Redesigning a nanobody against Escherichia coli peptidyl-prolyl cis-trans isomerase B

The target was Escherichia coli peptidyl-prolyl cis-trans isomerase B: MVTFHTNHGDIVIKTFDDKAPETVKNFLDYCREGFYNNTIFHRVINGFMIQGGGFEPGMKQKATKEPIKNEANNGLKNTRGTLAMARTQAPHSATAQFFINVVDNDFLNFSGESLQGWGYCVFAEVVDGMDVVDKIKGVATGRSGMHQDVPKEDVIIESVTVSE

The starting nanobody, numbered sequentially rather than by an antibody scheme, was: EVQLVESGGGLVQAGGSLRLSCAASGFPFRYFIMYWYRQAPGKQRVVVASISSSGDTDYSNSVKGRFTISRDNAKNTVYLQMNSLKPEDTAVYYCARSLAVEIEEPRHWGQGTQVTVSS

Backbone model:
Amino acid sequence: MVTFHTNHGDIVIKTFDDKAPETVKNFLDYCREGFYNNTIFHRVINGFMIQGGGFEPGMKQKATKEPIKNEANNGLKNTRGTLAMARTQAPHSATAQFFINVVDNDFLNFSGESLQGWGYCVFAEVVDGMDVVDKIKGVATGRSGMHQDVPKEDVIIESVTVSE
Amino acid sequence: EVQLVESGGGLVQAGGSLRLSCAASGFPFRYFIMYWYRQAPGKQRVVVASISSSGDTDYSNSVKGRFTISRDNAKNTVYLQMNSLKPEDTAVYYCARSLAVEIEEPRHWGQGTQVTVSS
């Protein structure tokens, strides 16, 4: 269990350790190191997803560890309330950034081992605090430098609690 | 199967206007950030304008106040209205996309449409 303590409330997350073992290990390692503390949801698109885990307030990008393999071929689907890893167009390029699906996003699902088909690896789900996610998805957004859909007032993961 | 098809370019006198269109297919257009880039002769391709999935827009300083990007999610089309055109706006204009969960800048481009502004 992981709890994001945000300035909008708590979001409680259950990881899928058996289905996405390397992705979950990578995510939990970042959590335990305090990497996500004082990071923001830097991209928020109502009707799609909220994304975080890469930037501190002021759009200050954090340095990450090595990329991990994409485990999107694990049978889990990008449905409302699931967490998946953000990445570059290279399928095996996820590091720290993640997003929370606020609707079912079937087009993000694995469909085959190609650039277009790898999809985005689901590794966790919200088990409490989806009402907090729903508040966040609706915040006012705009541009910050080259970034679009950035909350005008920071949505901050103030701290992260990992529980057994 | 992803396609971005630009149109609406041409030859125009300085001070004139053009409207570019980019027809998109093969992907769920409404979730993507859409961009217009341009590449002048002998120069690198640079961003001109962008529009987020929610409709928030951004412009390079060289075109701000003269160009307007818009989108029609029902038609899977992005537009660039170009007013008060200058000879330095002469370039091939490219439509591009990025998915919000992609960390990098766009790497999928249309074929481009030529805009030539004469003095």

All structures and effects on binding described here were computed, not measured.

The first trial, Arg107Lys, left predicted binding essentially unchanged. The nanobody's Arg107, in CDR3, had rested against target Gln89, whereas lysine only grazed it. Lysine kept a long side chain and a positive charge, which may be why it was tolerated. The starting design remained the current lead.

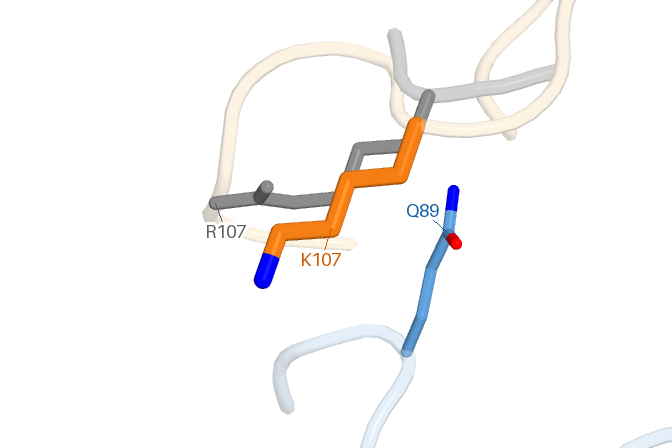
Arg107Lys beside target Gln89, with the old side chain in gray, the new one in orange and the target in blue. Dashes in these pictures mark polar contacts in a single prediction; some don't hold up in repeat predictions, and the text doesn't count them.

In the second trial, Pro28Ile/Tyr31Val/Glu104His was computed to be neutral and was not kept. Each replacement inherited its predecessor's partners: Ile28 lay against target Phe107, Val31 against target Phe48 and Phe107, and His104 against target Thr88. In this combination, the two phenylalanines apparently accepted an aliphatic neighbor in place of a ring.

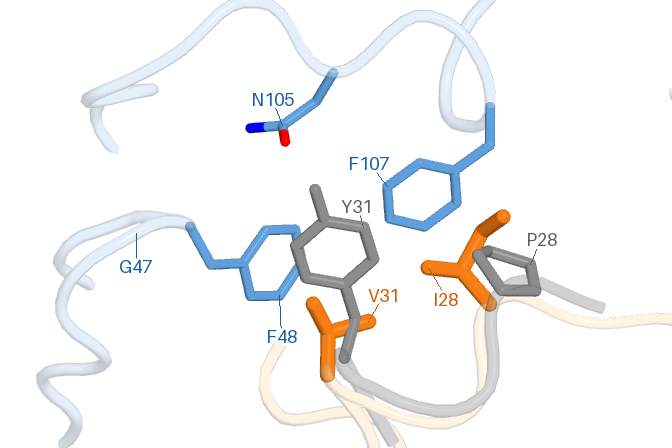
Tyr31Val and Pro28Ile with target Gly47, Phe48, Asn105 and Phe107.

Pro28Ile/Glu102Ser, the third trial, was predicted to weaken binding. Pro28 had contacted target Phe107, and Glu102 target Gln89, but the mutant could not be placed reliably on the target. The earlier tolerance of Ile28 cast suspicion on the short, uncharged serine, although that mutation was not tested alone.

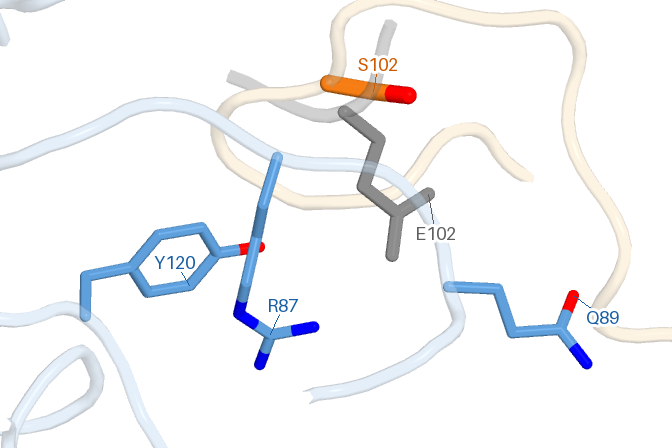
Glu102Ser with target Arg87, Gln89 and Tyr120.

With Leu99Ile/Glu102Trp in the fourth trial, computed binding went down. Leu99 had nestled among target Phe48, Phe107 and Tyr120, with Glu102 against target Gln89. No trustworthy pose emerged for the mutant, so it was unclear whether the altered branching at 99, the added bulk at 102 or both were responsible.

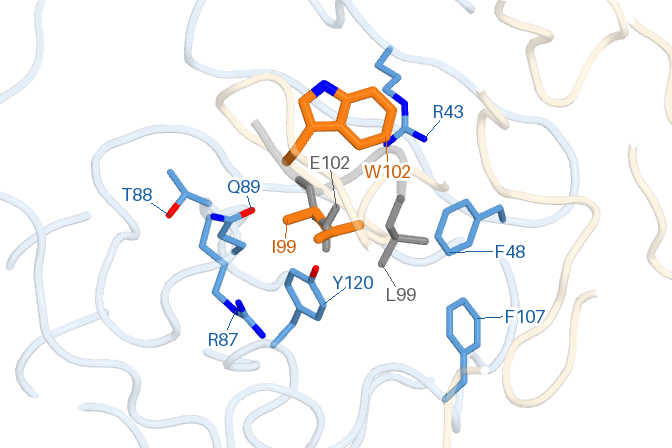
Leu99Ile/Glu102Trp with target residues including Phe48, Gln89, Phe107 and Tyr120.

The fifth trial, Asp56Thr, had no appreciable predicted effect. Asp56, in CDR2, had only brushed target Gly142 and Gln148, and threonine made similarly faint contact with target Asp149. Neither short side chain engaged this loop closely, and the starting design was still the current lead.

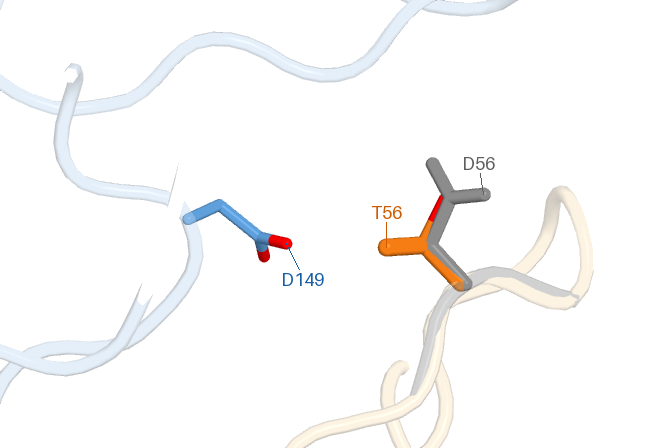
Asp56Thr near target Asp149, with the earlier nanobody superimposed on the new pose.

In the sixth trial, Tyr31Phe/Ile103Thr was computed to be slightly favorable and became the current lead. Phe31 kept tyrosine's contacts with target Phe48 and Phe107. Thr103 preserved the packing and the main-chain hydrogen bond with target Arg87, gave up contact with target Gln97, and added a hydrogen bond to the backbone of target Thr88. A small hydroxyl-bearing residue plausibly suited this stretch of accessible backbone, but the gain could be assigned only to the pair of mutations.

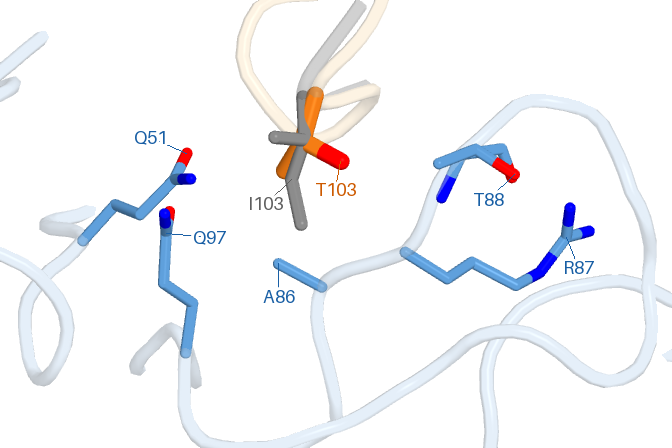
Ile103Thr with target Gln51, Ala86, Arg87, Thr88 and Gln97.

The seventh trial introduced Phe31Gln/Ala100Asn, and the predicted effect was strongly negative. Phe31 had leaned on target Phe48 and Phe107, while Ala100 had sat against target Arg43 and hydrogen-bonded to it through its own backbone. The mutant's pose was too uncertain to interpret. A polar amide beside the aromatic rings, or crowding beside the arginine, could have contributed.

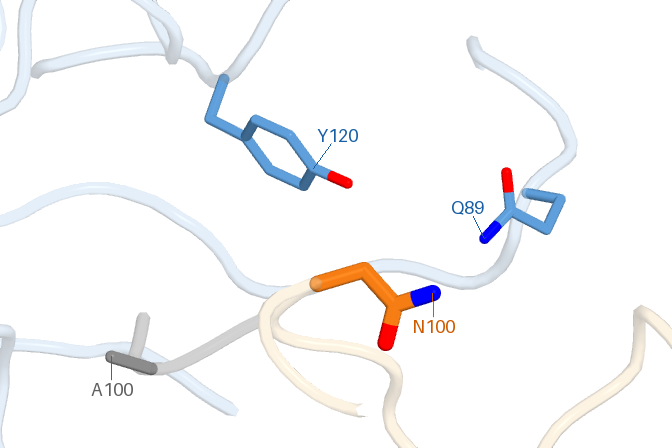
Ala100Asn with target Gln89 and Tyr120, the earlier nanobody overlaid on the new pose.

Phe31Ile/Leu99Trp/Thr103Glu, in the eighth trial, was predicted to weaken binding slightly. The nanobody shifted on the target. Ile31 retained both target phenylalanines and added Ile45, but Trp99 left the target's aromatic cluster for Gln89. Glu103 lost threonine's bonds to target Arg87 and Thr88, bonding instead to the backbone of target Gln148. The larger CDR3 residues may not have fitted the original arrangement, with new contacts partly compensating.

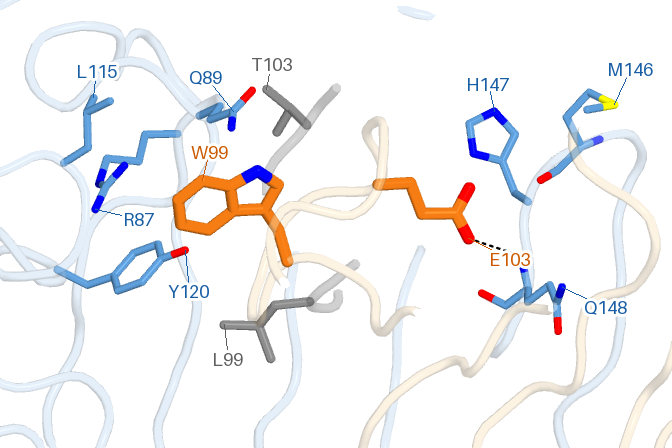
Leu99Trp and Thr103Glu with target residues including Arg87, Gln89, Tyr120 and Gln148.

For Phe31Tyr/Asp58Ile/Glu104Gly, the ninth trial, computed binding went up slightly, making this design the current lead. The restored Tyr31 kept the same aromatic partners. Ile58 gave up aspartate's salt bridge with target Arg143 but packed against that residue and also target Met146 and Gln148. Gly104 shed glutamate's contacts with target Thr88 and Gln89. Broader nonpolar packing at 58 may have outweighed these losses, though the three effects were not separated.

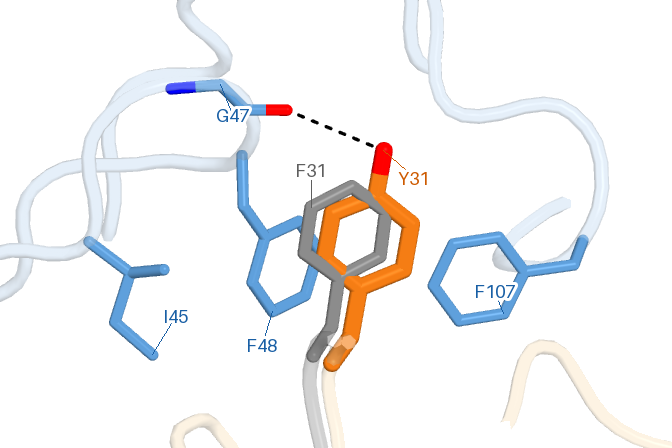
Phe31Tyr with target Ile45, Gly47, Phe48 and Phe107.

In the tenth trial, Arg107Leu was computed to be unfavorable. Leucine still lay against target Gln89, but the hydrogen bond from the nanobody's backbone to that residue disappeared. Nanobody Tyr31 and Leu99 also lost some aromatic contacts. Since lysine had been tolerated, a long, positively charged residue here may have helped position CDR3.

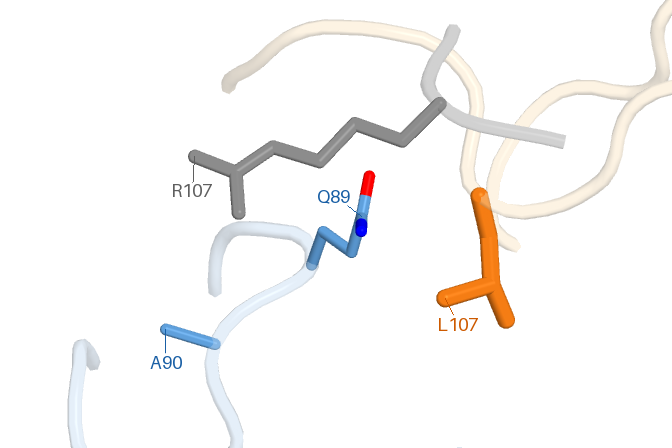
Arg107Leu with target Gln89 and Ala90.

Asp56Gln, the eleventh trial, was predicted to strengthen binding greatly and was carried into the current lead. Aspartate had merely skimmed the target loop around Thr141 and Gln148. Glutamine hydrogen-bonded to the side chain of target Thr141 and the backbones of Thr141 and Asp149, and packed against Gly142, Gln148 and Asp149 in that loop. Its own backbone bonded to target Gln148. Its extra length, and an amide able to both donate and accept hydrogen bonds, probably allowed a fit that neither aspartate nor threonine achieved.

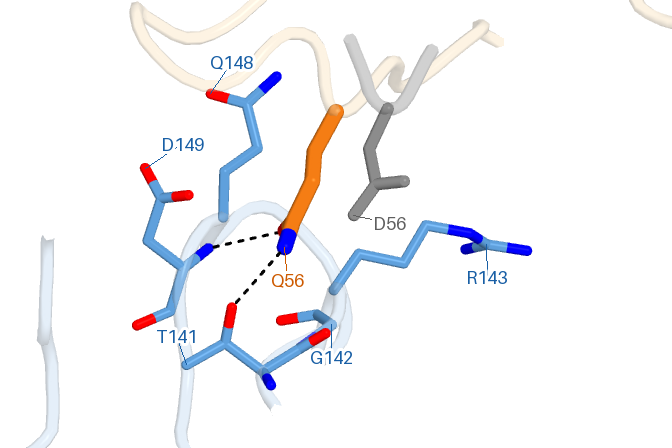
Asp56Gln with target Thr141, Gly142, Arg143, Gln148 and Asp149.

The twelfth trial, Tyr31Phe/Ser53Val/Glu102Asp, left computed binding about level and was not retained. Phe31 kept target Phe48 and Phe107 as neighbors, and Val53 settled against target Ile45, which serine had scarcely reached. Asp102 held glutamate's hydrogen bond to target Tyr120 and bonded through its backbone to target Arg43, but lost contact with target Gln89. Nanobody Leu99 also parted from target Phe48 and Phe107, so gains and losses may have cancelled.

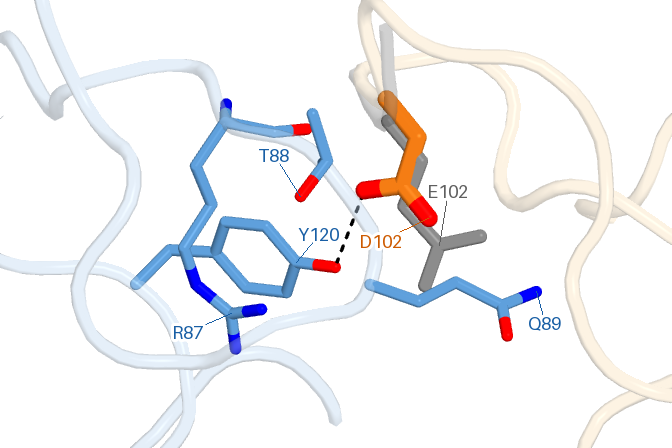
Glu102Asp with target Arg87, Thr88, Gln89 and Tyr120.

The predicted effect of Ser98Thr, in the thirteenth trial, was negligible, and the current lead stood. Serine had made only glancing contact with target Gln89, and threonine had no consistent partner, suggesting that this side chain contributed little directly.

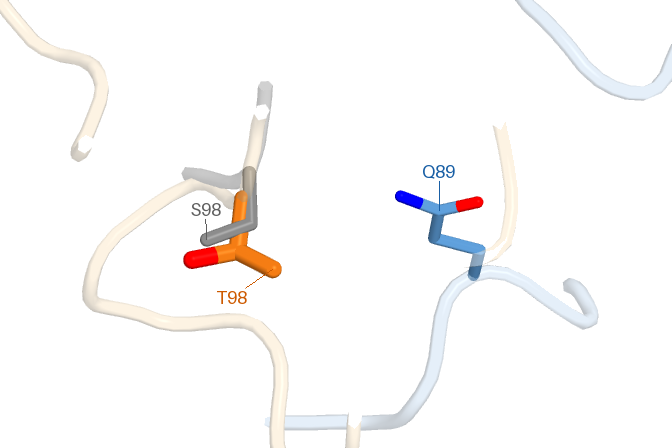
Ser98Thr near target Gln89.

With Ser53Trp in the fourteenth trial, computed binding went down sharply. Where serine had hardly met the target, tryptophan packed against target Ile45 and hydrogen-bonded to the backbone of target Asn46. However, nanobody Gln56 lost its packing and backbone bond with target Gln148, and Glu102 lost its hydrogen bond to target Gln89. Accommodating the large ring apparently disturbed more valuable contacts than it created.

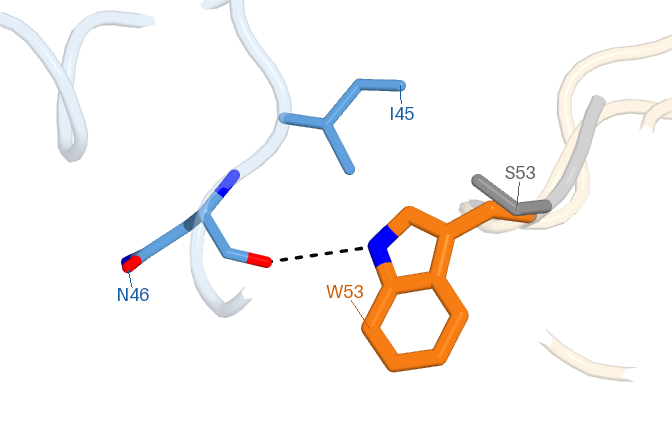
Ser53Trp with target Ile45 and Asn46.

The fifteenth trial, Ser54His/Thr57Asn, was computed to be highly unfavorable. His54 exchanged serine's hydrogen bond to target Asp149 for contact with target Ile45, while Asn57, like threonine, stayed at the fringe of target Arg143. Between them, nanobody Gln56 lost hydrogen bonds to target Thr141 and Gln148. Disruption of this polar network was a likely cause, although either mutation could have produced it.

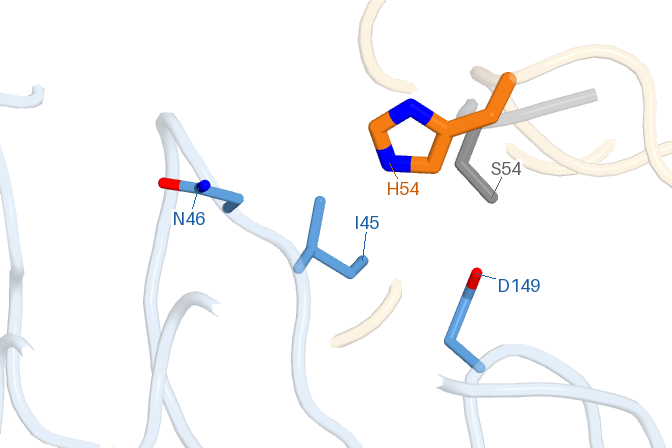
Ser54His with target Ile45, Asn46 and Asp149.

In the sixteenth trial, Arg107Ala was predicted to weaken binding greatly. Like leucine, alanine touched target Gln89 but lacked the backbone hydrogen bond to it, and the distant nanobody Gln56 lost its hold on target Gln148. Because the missing bond at 107 involved the main chain, arginine's side chain probably acted indirectly, by supporting the loop's shape or the overall pose.

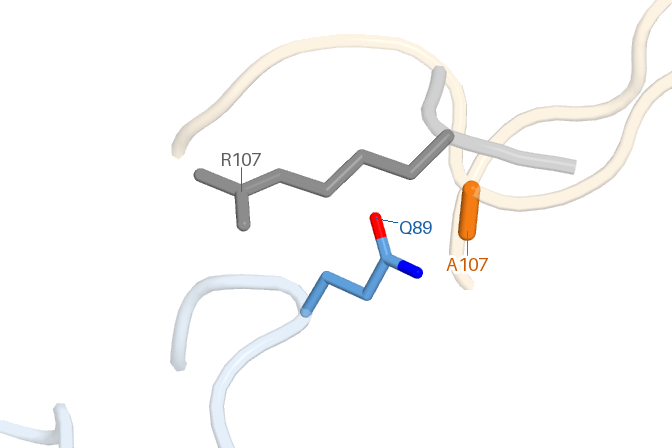
Arg107Ala near target Gln89, with the earlier nanobody superimposed on the new pose.

For Glu102Asp alone, in the seventeenth trial, the predicted effect was positive, and the mutant became the current lead. Aspartate kept the hydrogen bonds to target Gln89 and Tyr120, losing only the packing against the tyrosine. Next door, nanobody Thr103 gained contacts with target Ala86 and Gln97. The shorter acid may have let CDR3 seat more closely while preserving its polar bonds. In the twelfth trial, the accompanying mutations had presumably masked this benefit.

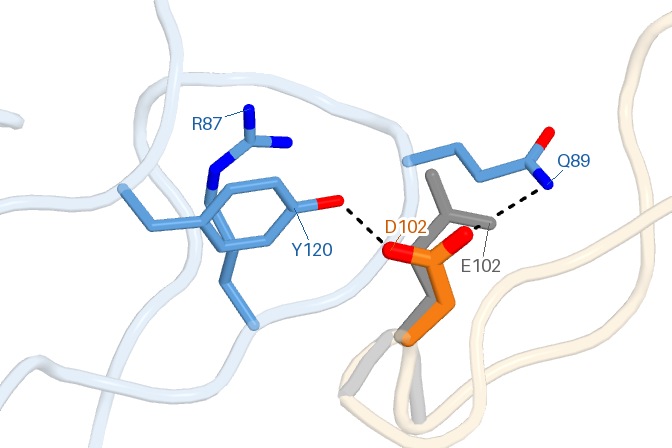
Glu102Asp with target Arg87, Gln89 and Tyr120.

The best design overall carried Asp56Gln/Asp58Ile/Glu102Asp/Ile103Thr/Glu104Gly. It was predicted to bind far more strongly than the starting nanobody, through a confidently modelled interface.

Its sequence was: EVQLVESGGGLVQAGGSLRLSCAASGFPFRYFIMYWYRQAPGKQRVVVASISSSGQTIYSNSVKGRFTISRDNAKNTVYLQMNSLKPEDTAVYYCARSLAVDTGEPRHWGQGTQVTVSS

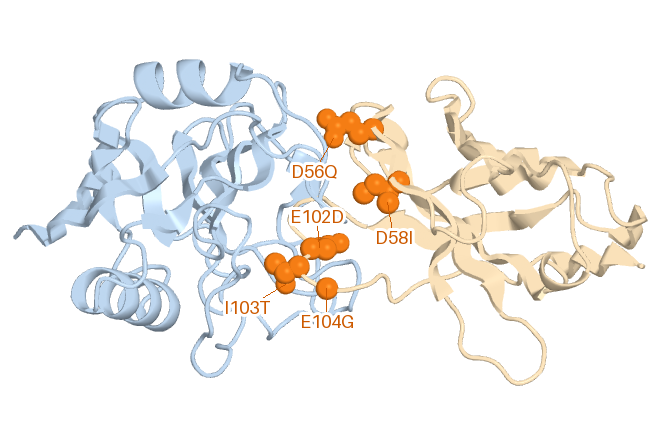
The final complex, with the target in pale blue, the nanobody in pale orange and the side chains that differ from the start as orange spheres.

Taken together, the predictions favored a binder that engaged three regions of the target. Along the target loop from Thr141 to Asp149, they favored glutamine at nanobody position 56, the clearest single gain, for its reach and hydrogen bonding. Around it, the small nanobody residues Ser50, Ser52 and Ser54 met target Gln148 and Asp149. The nonpolar Ile58, adopted alongside other mutations, covered target Arg143, Met146 and Gln148.

On the target's aromatic surface of Phe48, Phe107 and Tyr120, the favored designs placed hydrophobic or aromatic side chains: nanobody Pro28, Leu99, and tyrosine or phenylalanine at 31. Around target Arg43 and Arg87 to Gln89, they used compact CDR3 residues. Ala100 lay against target Arg43, Val101 packed against target Met49, Phe99 and Tyr120, and both Val101 and Thr103 paired their backbones with target Arg87. Aspartate was preferred at 102 to bridge target Gln89 and Tyr120, as was a long, positively charged residue at 107.

The predictions argued against tryptophan at nanobody position 53 and leucine or alanine at 107. Less certainly, because these came in combinations, they disfavored glutamine at 31, larger residues at 54, 99, 100 or 103, and loss of the acid at 102. New contacts were not expected to help when they came at the expense of Gln56's grip on the target loop.